# Editing a minibinder against FliW 2

The target is flagellar assembly factor FliW 2 from Desulfotalea psychrophila.

Target sequence: MNTIKTRFGVIDYDPANLLLFPNGLVGLPHLRNFIVMPNKKEGPLFWIQSVDDPDMAFVLTDPNNFFPDYQIQPGKDEHTTLGISGSDEYFILSVVTVPADQKITLNLAAPIIFTPTNNRAVQVILGGDGYSTKTPLPTVKRHERRSVVNE

Starting minibinder: SEAAFAIAEMPFYDFVLEAYIGVELEEVKETARETVEHLKKNLSKEDIKRLRKEALGIYKANGDSLEPEYREIFKELLKAIKELE

The predicted pose of the binder on its target:
Amino acid sequence: MNTIKTRFGVIDYDPANLLLFPNGLVGLPHLRNFIVMPNKKEGPLFWIQSVDDPDMAFVLTDPNNFFPDYQIQPGKDEHTTLGISGSDEYFILSVVTVPADQKITLNLAAPIIFTPTNNRAVQVILGGDGYSTKTPLPTVKRHERRSVVNE
Amino acid sequence: SEAAFAIAEMPFYDFVLEAYIGVELEEVKETARETVEHLKKNLSKEDIKRLRKEALGIYKANGDSLEPEYREIFKELLKAIKELE
């Protein structure tokens, strides 16, 4: 068991359970190892805390809760980085920003691909100009939403 | 700050996104109650005041995007947090 002192206090963690980004985050290549906290079984958020920089933490969510047509497939480089084959399970996550006086946004331009197979993730910059790093959440009508509890 | 402190703030952010997603109303109400309970047990009054101001800003900027029932729950949560100060 290791410890890290963060803005959230002293956190105990097992290095074997760290989420690994082999290439780090975009623009932050040294942030490779993350504690996932808190692990709310049915909550919409994944809070990841860097063990490489105690001041760095990020909030992630499944973008399909808001943008059902947003679909990203890992390419060859991502398969290699993640250590997965075409039959392995992966998930797409977006960084969430909750500013105090602005619209909540998702980073759809640089999604994170996560695999539970070996607890690895990679952040990918999408080519082209179709997506924004600060995409405002839409107003979503209730009947078009899916319950997080049942998914 | 302690690990319990980090957990105390997370229910509020869970509540915000649950309201946007439109999670079942009873579950969102439970997350709101959990938020109040965890803030009361784990944060100083100074930190609760700071979080309330942030939460009010989030509500003012985003509340119109919520369905009316979720917006009402958010307003009740803000009132409950203010009573903790």

Every structure and outcome described here comes from computed predictions rather than from measurement.

1. A6E/G22E/I58Y is predicted to be strongly deleterious relative to the starting design. Before the edits, binder A6 in helix 1 rests against target F8, binder I58 in helix 3 grazes target V98, and binder G22 sits in a loop without a steady partner. Afterward the binder cannot be placed reliably on the target, so there are no new contacts to read. A charge beside an aromatic ring, the loss of a flexible loop glycine or the bulk of tyrosine could each be responsible. The starting design remains the current lead.

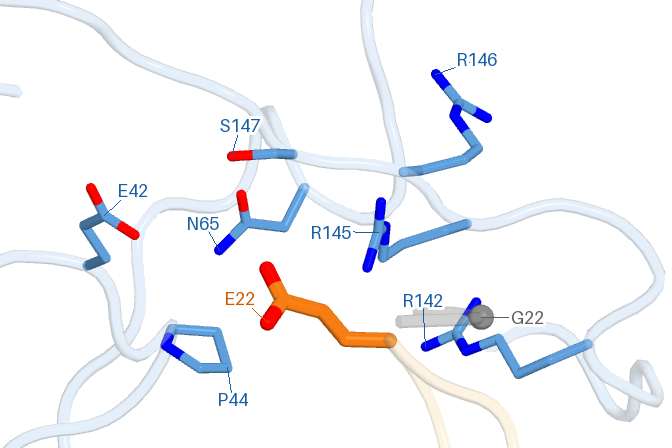
Binder edit G22E near target E42, P44, N65 and R142, with the old side chain in gray, the new one in orange and target residues in blue. Only one of the repeated predictions is pictured each time, with dashes for its possible hydrogen bonds; the description keeps to bonds found in a majority of the models.

2. A6G/Y20F/I21L comes out ahead in the prediction. All three edits lie in helix 1. Binder F20 keeps the tyrosine's contacts with target F66 and L137 and adds target I104, suggesting that this nonpolar patch suits a ring without a hydroxyl. Binder L21 meets target P44, N65 and F66 as isoleucine did, while binder G6 only brushes target F8. Nearby, binder M10 gains target M37 and binder Y13 gains target V98. No single edit can take the credit, and all three pass into the current lead.

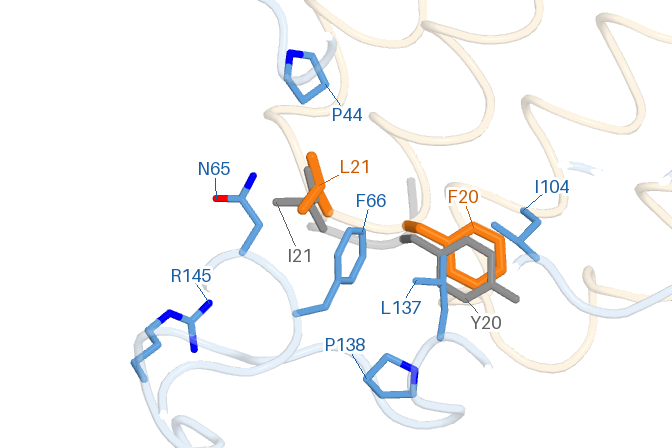
Binder edits Y20F/I21L with target P44, N65, F66, I104 and L137.

3. V23A is predicted to be neutral. Neither valine nor alanine at this binder loop position holds a lasting contact with the target. The binder shifts, gaining backbone hydrogen bonds through its S1 while its F5 leaves target W47 and V59. These changes may offset one another, and the edit is not kept.

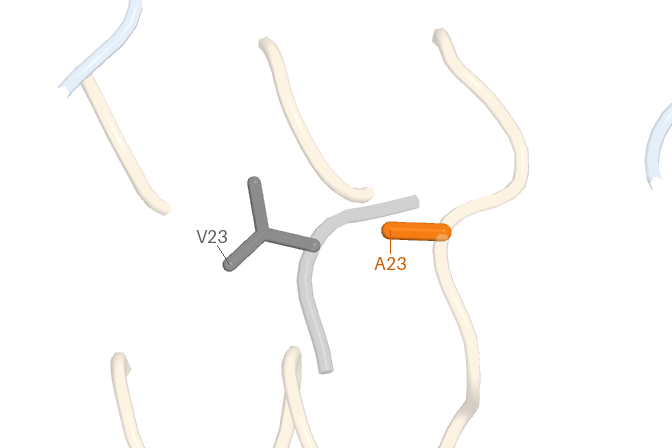
Binder edit V23A, with no target residue near enough to draw.

4. E54F/S65D/E85A comes out about level with the current lead. In helix 3, binder F54 lies against target V98 and A100, where glutamate only grazed A100. Binder D65 trades serine's contact with target T139 for a salt bridge to target K103, and binder position 85 stays out of contact. Both new interactions look chemically sensible, but binder F20 loses target F66 and binder F5 loses target W47 and V59, which may cancel any gain. The current lead is unchanged.

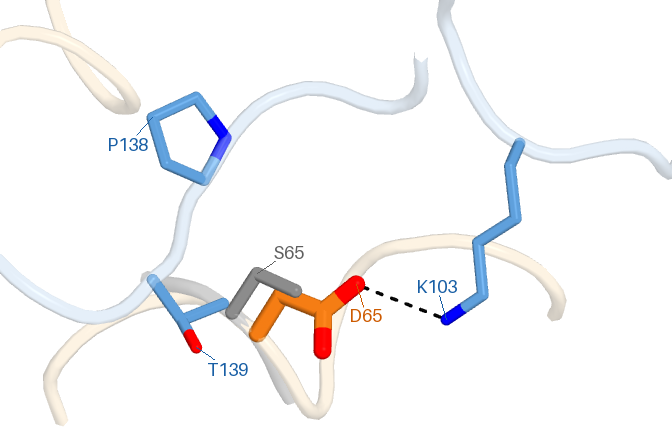
Binder edit S65D beside target K103, P138 and T139.

5. M10F/G22D/Y70Q is probably deleterious, though the prediction leaves some doubt. In helix 1, binder M10 touches target M37, N39 and W47, whereas the stiffer phenylalanine meets target P38, L45 and W47 in a shifted pose. Binder Y13 loses target V98, and binder T31 loses its hydrogen bond to target K40. Binder positions 22 and 70 have no steady partners before or after, but could act through the binder's shape. The cause cannot be isolated, and none of the edits is kept.

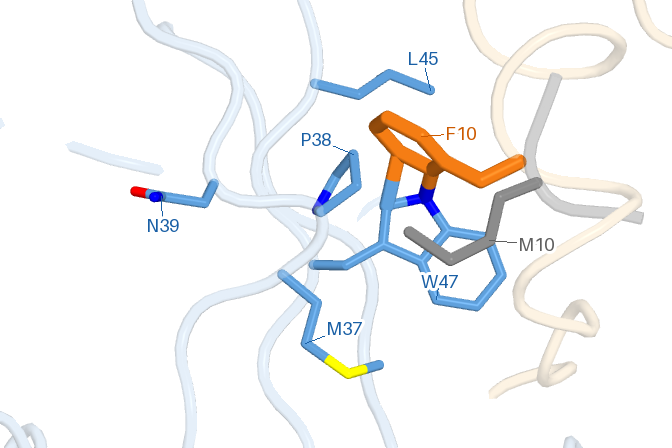
Binder edit M10F among target M37, P38, N39, L45 and W47.

6. With G6Y/I58L/A61W, the design comes out behind in the prediction. Binder Y6 contacts target F8 more fully than glycine did. In helix 3, binder L58 keeps target V98 and adds P99 and I104, while binder W61 retains alanine's partners, target D101, Q102 and K103. However, the binder moves, bringing its E2 near the like charge of target D101 and breaking the hydrogen bond from its T31 to target K40. The two large rings may fit only at the expense of the overall placement. These edits are dropped.

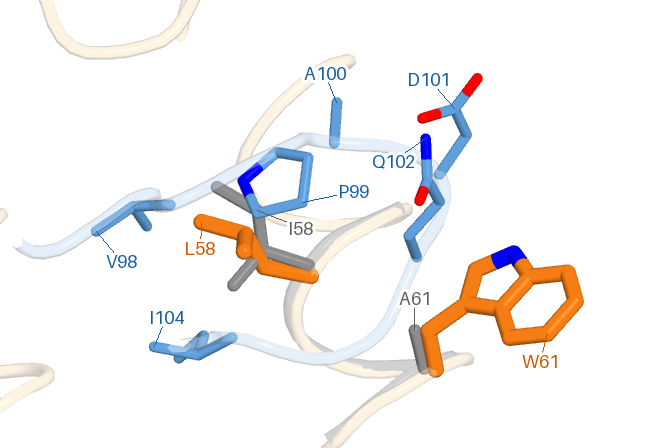
Binder edits I58L/A61W with target V98, P99, D101, Q102 and I104.

7. L17I is predicted to be slightly beneficial. Leucine at this helix 1 position touches target L45 and V96. Isoleucine keeps L45 and exchanges V96 for target P44 and F66, which binder L21 also contacts. The two side chains are equal in size and both nonpolar, so the small gain plausibly comes from how the branch fits this patch. I17 joins the current lead.

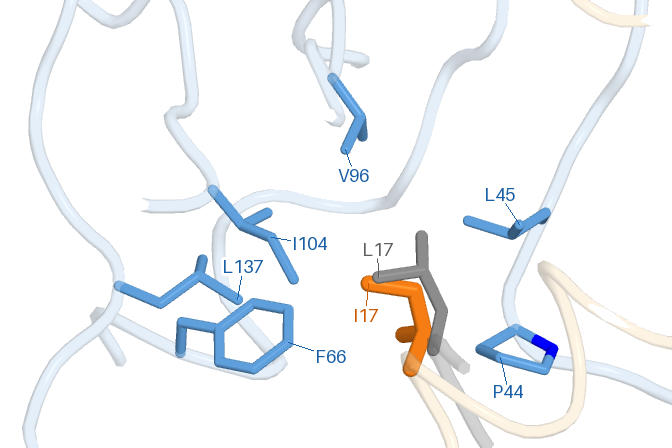
Binder edit L17I with target P44, L45, F66 and V96.

8. A3P/A4V/G57W falls far behind in the prediction. Binder P3 reaches target M56 and F58, where alanine had no steady partner. Binder V4 swaps light contact with target R7 and F8 for packing against target W47, F58 and V59. In helix 3, binder W57 presses on target A100 and D101, which glycine only skimmed. Yet the pose changes, and binder I17 and F20 both lose target F66. The new contacts appear to be poor compensation for disturbing that hydrophobic patch, and the current lead stands.

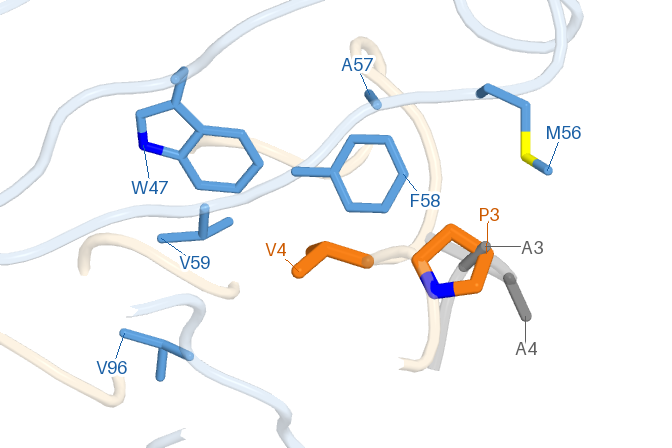
Binder edits A3P/A4V near target W47, M56, A57, F58 and V59, with the old binder overlaid on the new pose.

9. I7Y/Y13F/E67Y is predicted to be deleterious. The helix 1 edits preserve their partners: target M37 for binder position 7, and target W47 and V98 for position 13. In a binder loop, Y67 gives up glutamate's salt bridge to target R142 and instead lies against target V140, E144, R145 and R146, with a hydrogen bond to the R145 backbone. Binder S65 also loses its hydrogen bond to target K103. The polar losses may outweigh the added packing, although the edits are not tested separately. None is carried forward.

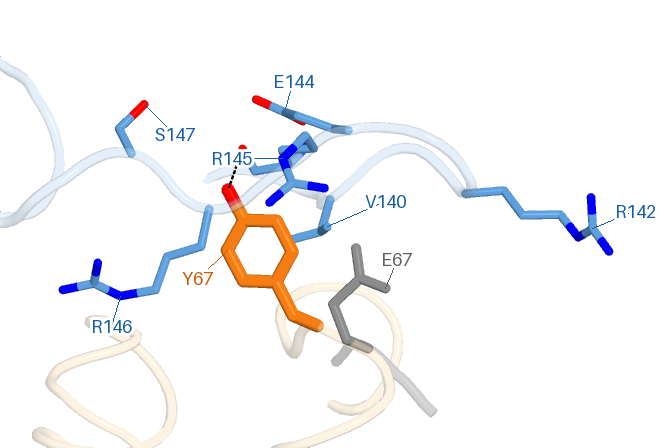
Binder edit E67Y with target V140, R142, E144, R145 and R146.

10. M10F, now on its own, is neutral in the prediction. Phenylalanine keeps methionine's contacts with target M37 and W47 and adds target F8, so this site seems to accept either hydrophobic side chain. The probable setback in design 5 may therefore owe more to its other edits, though the current lead has changed since then. The binder keeps M10.

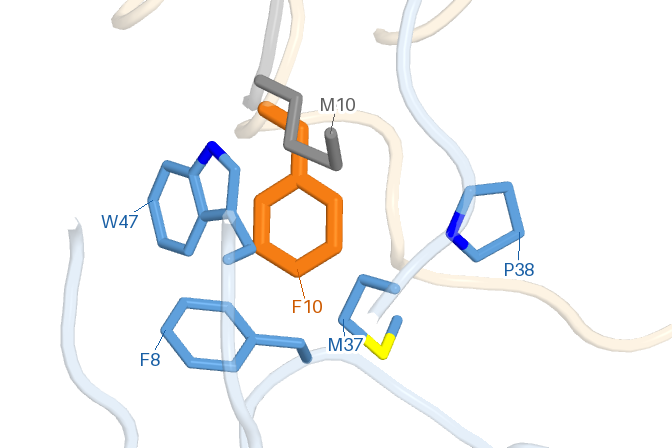
Binder edit M10F with target F8, M37, P38 and W47.

11. A19M makes no appreciable difference to the prediction. Although it sits in helix 1 next to binder F20, neither alanine nor methionine engages the target steadily, so the longer side chain apparently has nothing to grip. New backbone hydrogen bonds from binder A4 and F5 to target F8 bring no net advantage, and the edit is left out.

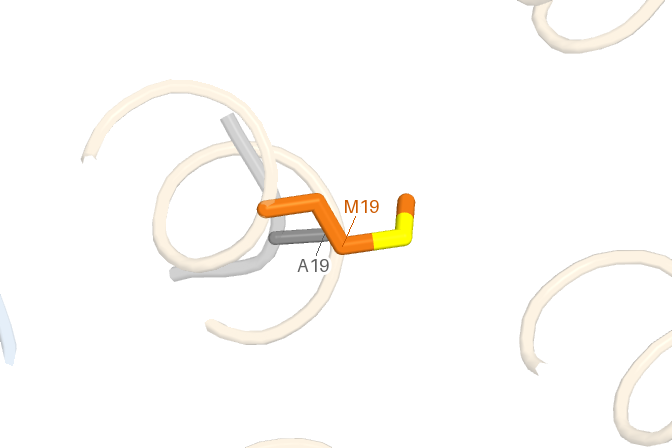
Binder edit A19M, with no target residue within drawing range.

12. L39I is predicted to be beneficial. This helix 2 position has no steady contact with the target in either form, so the contacts do not explain the gain. An effect on how the binder's own helices fit together is one possibility. The design becomes the current lead.

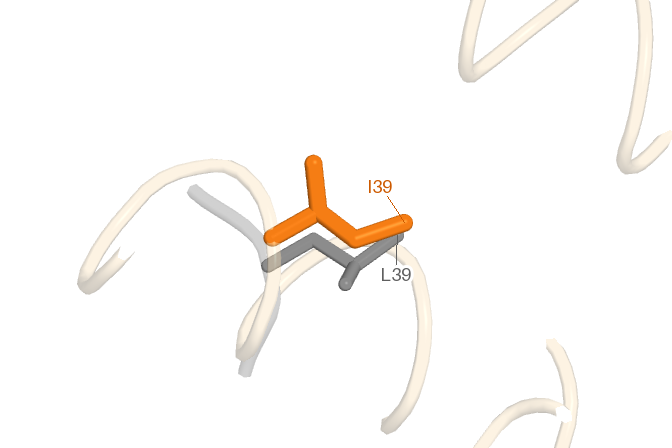
Binder edit L39I, with no target residue close enough to appear.

13. I17M/F20Y/E24D comes out behind the current lead. Binder M17 keeps isoleucine's partners and adds target V96 and L137. Binder Y20 forms hydrogen bonds to the backbone of target L137 and P138, but loses phenylalanine's packing with target F66 and I104. In the loop, binder D24 lacks glutamate's faint contact with target R145 and R146. The pose shifts, and binder E18 loses its salt bridge to target K40. Together with design 2, this suggests a preference for phenylalanine at position 20, though neither design isolates it. The edits are discarded.

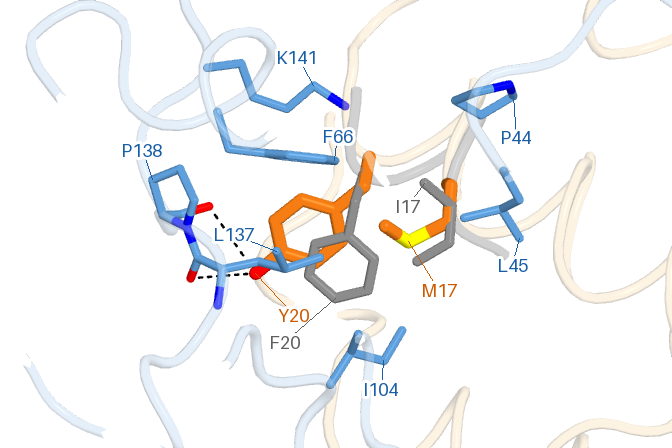
Binder edits I17M/F20Y with target P44, L45, F66, I104, L137 and P138.

14. P11I/I48V/L51F comes out far ahead in the prediction. None of these binder positions makes steady contact with the target before or after, so the contacts leave the large gain unexplained. Replacing proline may make helix 1 more regular, and the two helix 3 edits may improve internal packing, but their contributions cannot be separated. All three are kept.

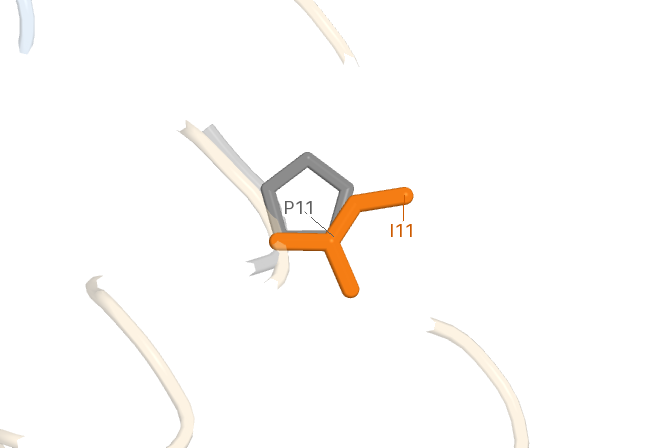
Binder edit P11I, with no target residue near enough to show.

Design 14 is the best overall and comes out far ahead of the start, with a confidently predicted interface. It carries A6G/P11I/L17I/Y20F/I21L/L39I/I48V/L51F.

Final minibinder: SEAAFGIAEMIFYDFVIEAFLGVELEEVKETARETVEHIKKNLSKEDVKRFRKEALGIYKANGDSLEPEYREIFKELLKAIKELE

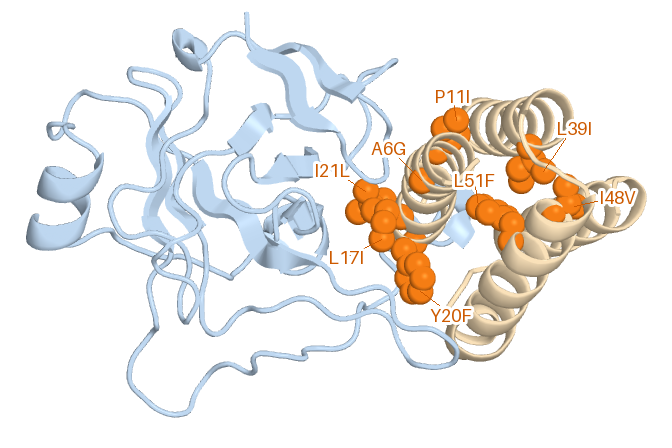
The whole final complex, with the target in pale blue, the binder in pale orange and side chains that differ from the start as orange spheres.

Against this target, the predictions favor a hydrophobic face on binder helix 1. Binder I17, F20 and L21 surround target F66 and between them reach target P44, L45, I104 and L137. Branched aliphatic side chains suit positions 17 and 21, with a slight preference for isoleucine over leucine at 17, and position 20 appears to prefer a ring without a hydroxyl. Methionine or phenylalanine at binder position 10 and the aromatic Y13 cover target W47.

Around that face, the favored model has salt bridges from binder E9 to target R7 and from binder E18 to target K41, which also hydrogen bonds to binder T31. In helix 3, nonpolar I58 rests on target V98 and small A61 fits against target D101 and Q102. Binder N62 hydrogen bonds to the backbone of target Q102 and I104, and binder S65 to target K103.

The predictions also reward some hydrophobic edits away from the interface, as at binder position 39 and, as a group, positions 11, 48 and 51. They disfavor the combinations that put tryptophan at binder position 57 or 61, restore tyrosine at 20 or remove the charge at 67. Extra contacts tend not to help when they come at the cost of established packing and polar bonds.